# A nanobody against a MaoC-like protein

The target is a MaoC-like domain-containing protein from Bacteroidota. The site is a patch of β-strands with an adjoining loop, approached by a 113-residue nanobody.

Target sequence: MNTIQRPKIDDVFTFDFTFTEEEIQLYAKISGDCNPIHVSESYSKDTIFGRCIVHGYYSISIFSKVYGTLLYPEEHILISQNAKYLKPIFTGIEYTSIFTVKEIHPDKNRVLYKNEIFQKETGELKVTGEALLMNRKHYSW

Starting nanobody: QVQLQESGGGLVQPGGSLRLSCAASGTLSSIPYLGWYRQAPGKERELVASIIKNGHTYYAESVEGRFTISRDNVKNTLYLQMNSLKPEDTAMYYCRDLREDSWGQGTQVTVSS

Structure prediction before any mutation:
């Protein structure tokens, strides 16, 4: 019990990250989403974004990394996830992800998190969403 | 919705110090990510410093080592301590909840040489 931390409303966890071009090329191959807006700089330079953008689904893969490896990872099960893609994510740019405890439901071993991605240098919010996580070890009181 | 109000600006000589304040109308501790921006005449707004509720901070290179952001949840106030001020720091300064898309009136800092 002394080694088990339990979430409280408004608790915050953060994870800083950068996507690489290699990662995006690999994700395009694995997912099959080879749309040139993601993988061709010559194509993307002529779009409203001016360069390749990271796939929306891959950008939120950071949430999977956090929930699965960093934030209460033992027995951590994703129940649901939504997302709004407000602005593009690029490779080579430093981002901060923020995970905020919004609701706690110990009778169902669940916590609702707000998940957000900000560009670190500008403070600009890029992606926002909510995720419902279940954890029988850490979300039971 | 928490409203934020800037104050503490003024005229100061190069090398001087000012402390800006950002008073919150509600509970500051419910806002996970706060920051100070500035806008000099003819330039775009830029992030100067930010602070996450867990204490992590960020500073723009131009102010690192001279400015300190802090939050006081008892006084319900965000601060920006500005030391070793330079004429290049002259701007309108704004505090902001980084999740929100709104701006206050700001507080003017003028560093005159």
């Amino acid at each position: 019990m002394n080694t088990i931390q339990r979430p409280k409303i408004d608790d915050v966890f953060t994870f800083d990250f950068t996507f690489t071009e290699e990662e995006i090329q690999l994700y395009a191959k694995i997912s099959g989403d080879c749309n040139p807006i993601h993988v061709s700089e010559s194509y993307s330079k002529d779009t409203i974004f001016g360069r390749c953008i990271v796939h929306g689904y891959y950008s939120i893969s950071i949430f999977s990394k956090v929930y699965g490896t960093l934030l209460y990872p033992e027995e951590h099960i994703l129940i649901s996830q939504n997302a709004k893609y407000l602005k593009p994510i690029f490779t080579g740019i430093e981002y901060t992800s923020i995970f905020t405890v919004k609701e706690i439901h110990p009778d169902k071993n669940r916590v609702l998190y707000k998940n957000e991605i900000f560009q670190k240098e500008t403070g600009e919010l890029k992606v926002t969403g909510e995720a419902l996580l279940m954890n029988r070890k850490h979300y039971s009181w | 919705q928490v409203q934020l109000q800037e104050s503490g600006g003024g005229l100061v000589q190069p090398g001087g110090s000012l402390r800006l304040s950002c008073a919150a109308s509600g509970t500051l501790s419910s806002i996970p990510y706060l920051g100070w921006y500035r806008q000099a005449p003819g330039k775009e707004r830029e992030l100067v410093a930010s602070i996450i509720k867990n204490g992590h901070t960020y500073y723009a290179e131009s102010v690192e080592g001279r400015f300190t952001i802090s939050r006081d949840n008892v006084k319900n106030t965000l601060y920006l301590q500005m030391n070793s001020l330079k004429p290049e720091d002259t701007a309108m300064y704004y505090c902001r909840d980084l999740r929100e898309d709104s701006w206050g009136q700001g507080t003017q800092v003028t560093v005159s040489s």

Numbering runs sequentially along each chain and follows no antibody scheme. The target's strands present hydrophobic Val12, Ile98 and Phe118 among Asp10, Thr14, Asp16 and Glu116, and its loop runs from Lys120 to Gly123. All structures and binding outcomes here are computed, not measured. Each mutant is made from the best nanobody so far, the incumbent, and compared with it.

## 1. His56Lys

His56, in the binder's CDR2, hydrogen-bonds to target Thr14. After the replacement, the modelled interface is plausibly more stable, and this mutant becomes the incumbent. Lys56 trades the hydrogen bond for a salt bridge with target Asp16, which probably outweighs any repulsion from the target's nearby Lys120.

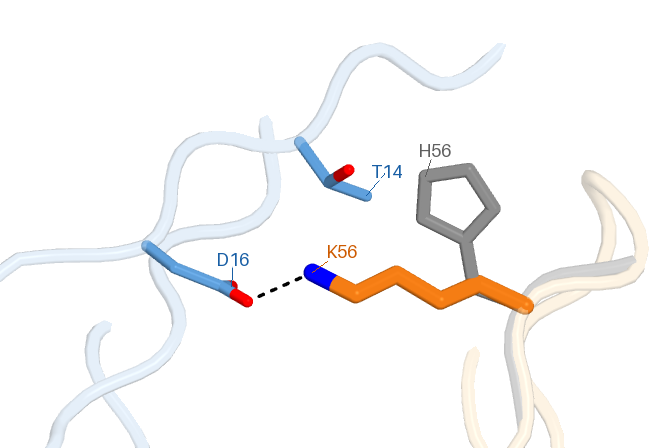
His56Lys beside target Thr14 and Asp16, with the old side chain gray, the new one orange and target residues blue. Each close-up shows one of several predicted models, with close polar atoms joined by dashes; some don't hold up in repeat predictions, and the text doesn't count them.

## 2. Leu98Ile

Leu98, in CDR3, rests against target Phe118 and Gly123. When isoleucine is introduced, predicted binding is greatly weakened, and the incumbent stays. Both contacts persist, and binder Lys56 is no longer close to target Lys120. The contacts do not explain so large a loss.

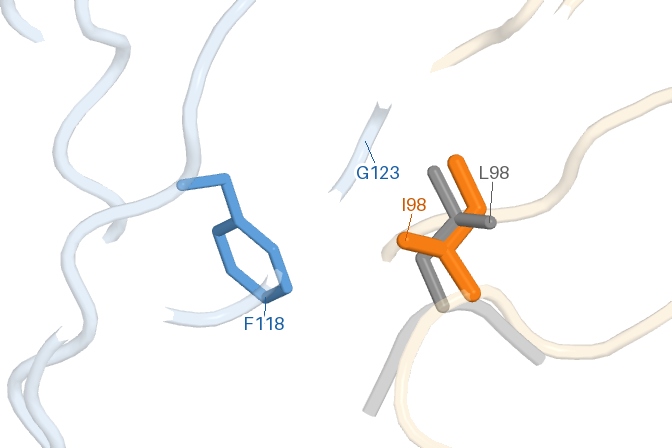
Leu98Ile with target Phe118 and Gly123.

## 3. Tyr58Gln, Leu98Tyr and Arg99His

Binder Tyr58 lies along target Lys120 and Glu121, Leu98 meets Phe118 and Gly123, and Arg99 leans on Glu116 and Phe118, near the like-charged Lys102. The computed interface is likely far worse than the incumbent's, and the mutant is dropped. No reliable binding arrangement emerges, so the cost cannot be traced to any one replacement.

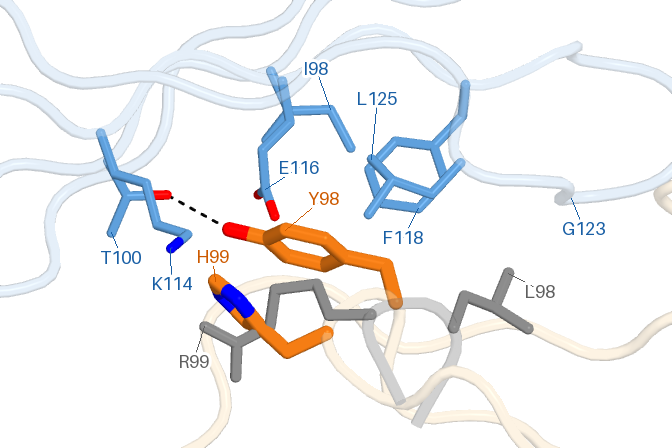
Leu98Tyr and Arg99His among target residues including Glu116, Phe118 and Gly123.

## 4. Ile52Val, Asn54Gly and Tyr58Phe

In CDR2, Ile52 touches target Thr14 and Ile98, Asn54 touches Val12, and Tyr58 touches Lys120 and Glu121. If these replacements are made, binding is expected to weaken, so none is kept. Phe58 preserves the ring's contacts, but Val52 no longer reaches target Ile98 and Gly54 has no lasting partner. Thinner packing over the strands is a plausible cause.

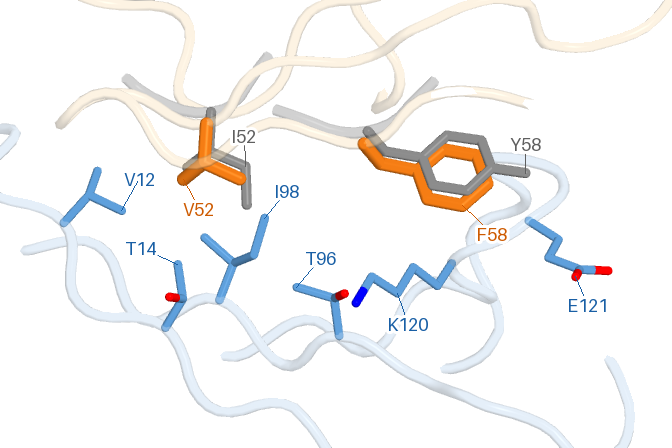
Ile52Val and Tyr58Phe with target residues including Thr14, Ile98, Lys120 and Glu121.

## 5. Leu98Val

Binder Leu98 contacts target Phe118 and Gly123. With valine in place, the nanobody is predicted to bind far worse, and leucine stays. Val98 retains only Phe118. The hydrogen bond from framework Tyr37 to the backbone of target Thr122 also disappears, as does binder Arg99's packing against Glu116, suggesting that the shorter side chain unsettles its neighbours.

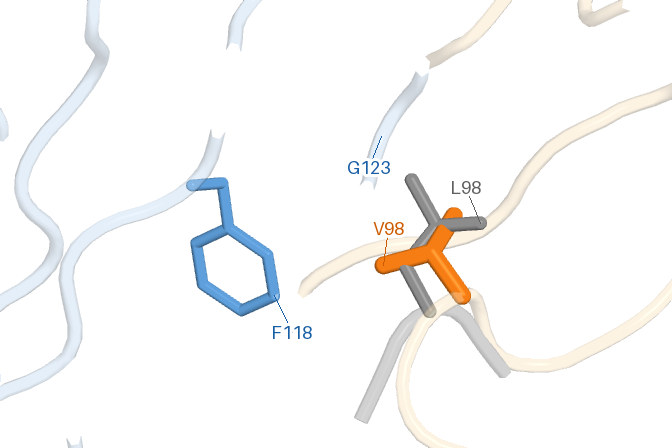
Leu98Val with target Phe118 and Gly123.

## 6. Ser30Val, Tyr33Asp and Asn54Leu

In CDR1, Ser30 grazes target Asp10, while Tyr33 covers target Ile98 and Phe118; in CDR2, Asn54 meets Val12. After these replacements the modelled interface is much less stable, and the incumbent stands. The mutant cannot be placed on the target with confidence. A carboxylate facing hydrophobic residues is a reasonable suspect, although it is not tested alone.

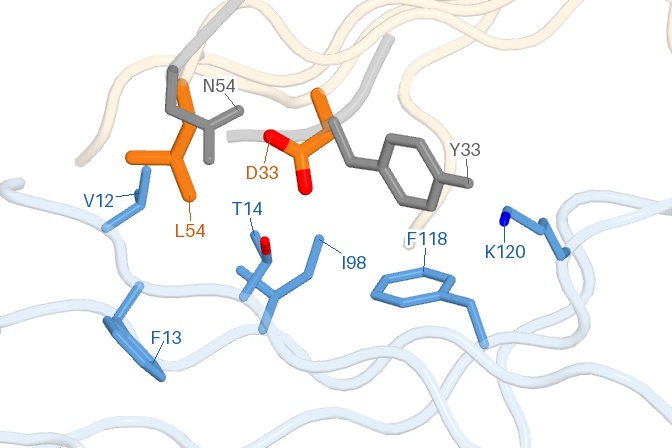
Tyr33Asp and Asn54Leu, laid onto the earlier design's pose, near target Val12, Ile98 and Phe118.

## 7. Pro32Glu, Tyr58Phe and Arg99Gly

Binder Pro32 only brushes target Val12, Ile98 and Thr100. Tyr58 lies against the target's loop, and Arg99 against its Glu116 and Phe118. When all three are replaced, predicted binding falls sharply, and the mutant is set aside. Its position on the target is uncertain. Both the new charge near hydrophobic groups and the loss of arginine's packing may contribute.

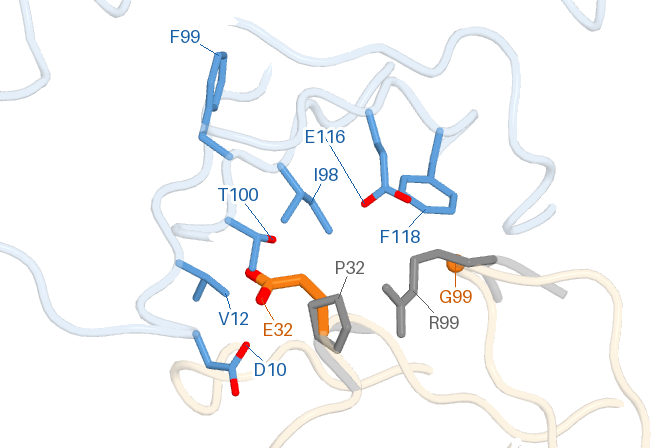
Arg99Gly and Pro32Glu, laid onto the earlier design's pose, near target Val12, Ile98, Glu116 and Phe118.

## 8. Pro32Leu, Lys53Arg and Leu98Ile

Binder Pro32 makes glancing contact with the strands, Lys53 touches target Val12 and hydrogen-bonds to the backbone of Asp10, and Leu98 meets Phe118 and Gly123. The computed interface is likely better than the incumbent's, and all three replacements are carried forward with Lys56.

Leu32 now sits against target Val12 and Ile98. Binder Arg53 and Ile98 keep their predecessors' contacts, and Lys56 is no longer near target Lys120. Fuller hydrophobic packing at position 32 is an attractive explanation, but its effect is not isolated. Since Leu98Ile fares so poorly alone, its companions apparently offset or remove its cost.

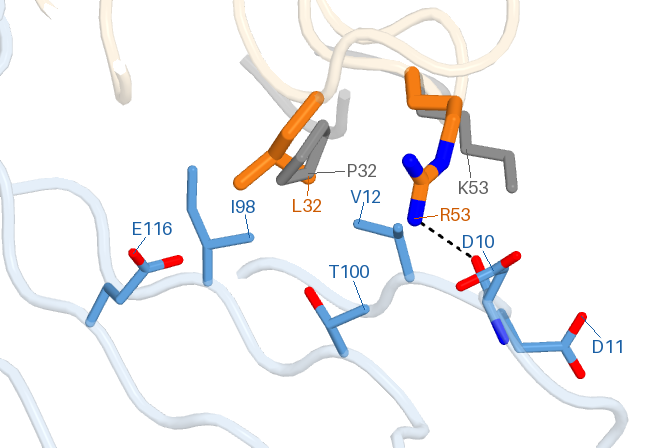
Lys53Arg and Pro32Leu with target residues including Asp10, Val12 and Ile98.

## 9. Asn54Tyr

Binder Asn54 rests on target Val12. If tyrosine is introduced, binding is expected to weaken, so asparagine stays. Tyr54 finds no steady contact, Arg53 loses target Val12, and Arg99 leaves Phe118 and nears the like-charged Lys114. Binder Lys56 gains a hydrogen bond to Thr14. The bulky ring seems to shift the interface without adding packing of its own.

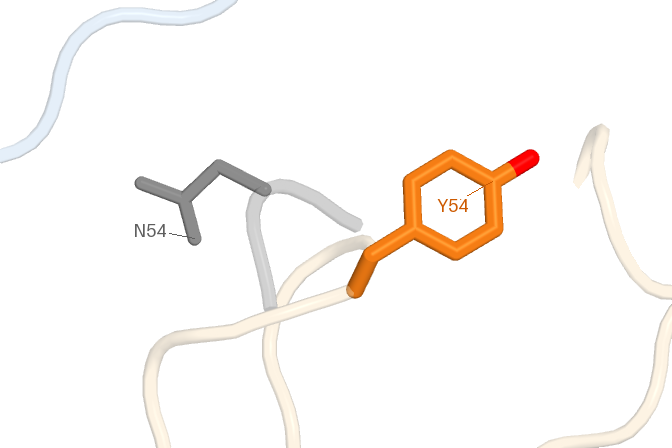
Asn54Tyr, with the old binder laid onto the new pose and no target residue close enough to draw.

## 10. Arg99Glu

In this incumbent, Arg99 lies against target Glu116 and Phe118 and forms a salt bridge with the former. With glutamate in place, the nanobody is predicted to bind about equally well, and arginine is retained. Glu99 keeps both packing contacts and pairs with target Lys114, although it brings like charge near Glu116. The site probably tolerates either charge because it offers a partner for each.

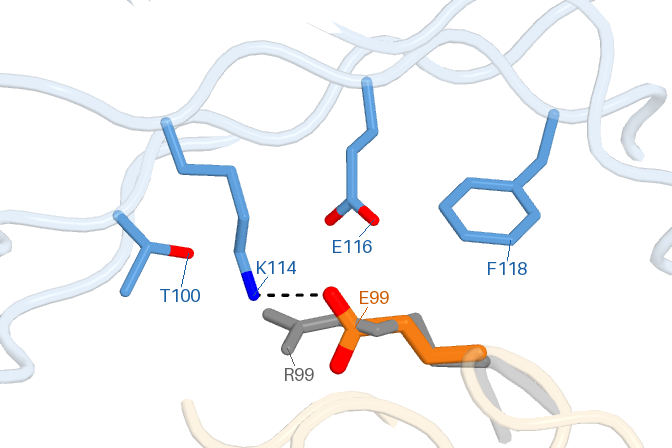
Arg99Glu with target Thr100, Lys114, Glu116 and Phe118.

## 11. Ile52Leu

Binder Ile52 spans target Thr14 and Ile98. After the replacement, the modelled interface is far less stable, and the incumbent holds. Leu52 keeps only target Ile98. Binder Arg53, Tyr58 and Arg99 lose their packing against Val12, Glu121 and Glu116 respectively, while Lys56 gains a hydrogen bond to Thr14. Valine also reaches only one of the two partners, so spanning them may require both isoleucine's length and its branching.

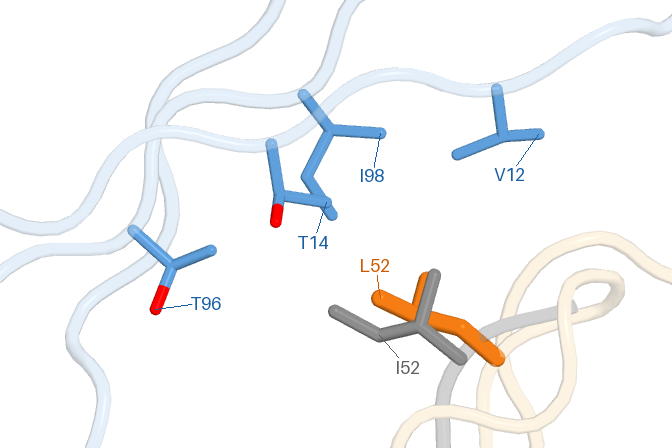
Ile52Leu with target Val12, Thr14, Thr96 and Ile98.

## 12. Leu32Ala, Ile52Glu and Arg53Phe

Binder Leu32 and Ile52 together cover target Val12, Thr14 and Ile98, while Arg53 meets Val12 and the Asp10 backbone. When these replacements are introduced, predicted binding is severely weakened, and none is adopted. No dependable complex is obtained. Reduced hydrophobic bulk, a charge beside target Ile98 and the loss of a hydrogen-bond donor could each contribute.

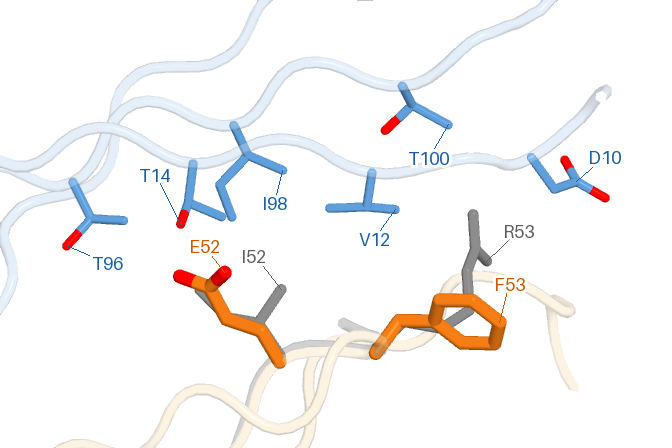
Ile52Glu and Arg53Phe, laid onto the earlier design's pose, near target Asp10, Val12, Thr14 and Ile98.

## 13. Leu32Ala, Lys56Leu and Tyr58Ser

Binder Leu32 touches target Val12 and Ile98, Lys56 pairs with Asp16, and Tyr58 lines Lys120 and Glu121. The computed interface is likely much poorer than that of the incumbent, which remains. The new contacts cannot be assigned reliably. Leucine cannot form the salt bridge, and the two small side chains presumably leave gaps.

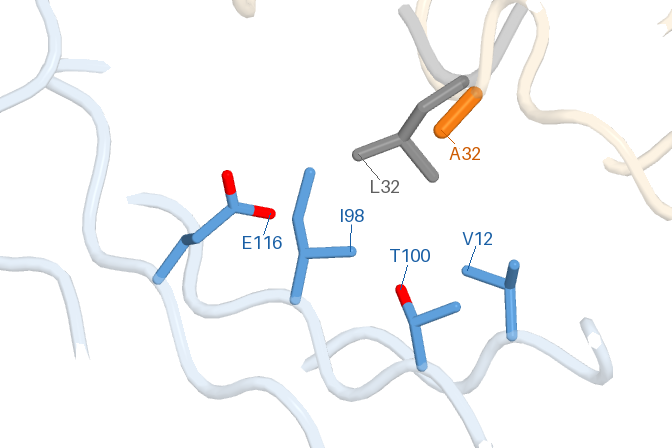
Leu32Ala with target Val12, Ile98, Thr100 and Glu116.

## 14. Tyr33Met, Lys56His and Arg99Glu

Binder Tyr33 covers target Ile98 and Phe118, while Lys56 and Arg99 pair with Asp16 and Glu116. If all three are replaced, binding is expected to weaken greatly, so the mutant is discarded. Met33 touches only Phe118, His56 returns to the Thr14 hydrogen bond, and Glu99 again pairs with Lys114. Because Arg99Glu alone is roughly neutral, the other two replacements are the likelier causes.

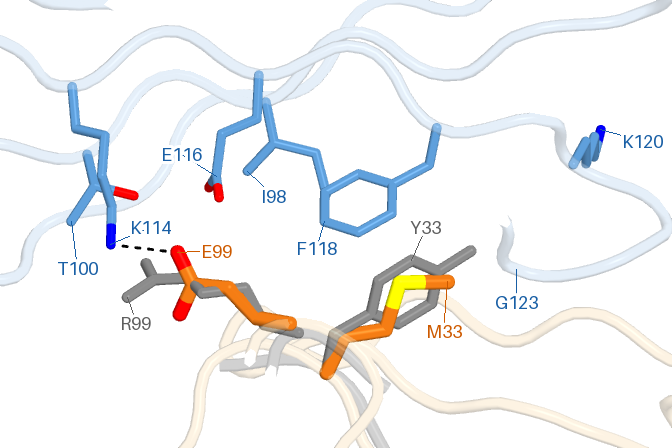
Arg99Glu and Tyr33Met with target residues including Ile98, Lys114, Glu116 and Phe118.

## 15. Tyr33His

The ring of binder Tyr33 bridges target Ile98 and Phe118. With histidine in place, the nanobody is predicted to bind worse, and tyrosine stays. Like methionine, His33 keeps Phe118 but loses target Ile98. Its smaller, more polar ring probably covers this hydrophobic pair less well.

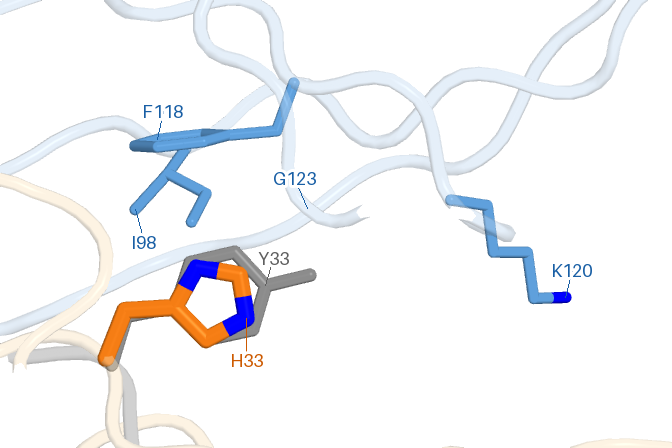
Tyr33His with target Ile98, Phe118, Lys120 and Gly123.

## What the target asks of a binder

The best design is mutant 8, carrying Pro32Leu, Lys53Arg, His56Lys and Leu98Ile. It is predicted to bind better than the starting nanobody, and its interface is modelled with confidence.

Final sequence: QVQLQESGGGLVQPGGSLRLSCAASGTLSSILYLGWYRQAPGKERELVASIIRNGKTYYAESVEGRFTISRDNVKNTLYLQMNSLKPEDTAMYYCRDIREDSWGQGTQVTVSS

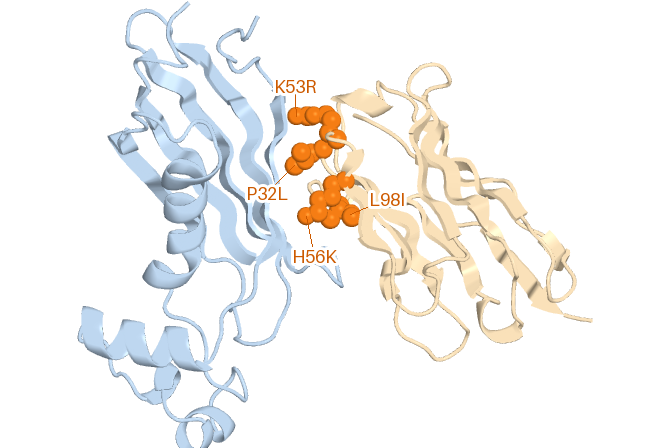
The final complex, with the target pale blue, the binder pale orange and side chains that differ from the start as orange spheres.

The predictions favor close-fitting hydrophobic cover over target Val12, Ile98 and Phe118, supplied by leucine at binder position 32, a large aromatic ring at 33 and isoleucine at 52. Binder position 98 needs to reach both Phe118 and Gly123, yet reach is not sufficient: leucine serves, whereas isoleucine succeeds only alongside Leu32 and Arg53.

Around this core, the favored design offers a positive charge at 56 for target Asp16, a long hydrogen-bond donor at 53 for the Asp10 backbone, and a compact asparagine at 54. Binder Tyr37, Leu47 and Tyr58 hold the target's loop. Position 99 accepts arginine or glutamate, each of which packs and finds a counter-charge.

The predictions disfavor leucine at 52, valine at 98, histidine at 33 and tyrosine at 54. Combinations that place acidic side chains at 32, 33 or 52, or that shrink several contact residues together, also fare poorly, although their individual costs remain unresolved.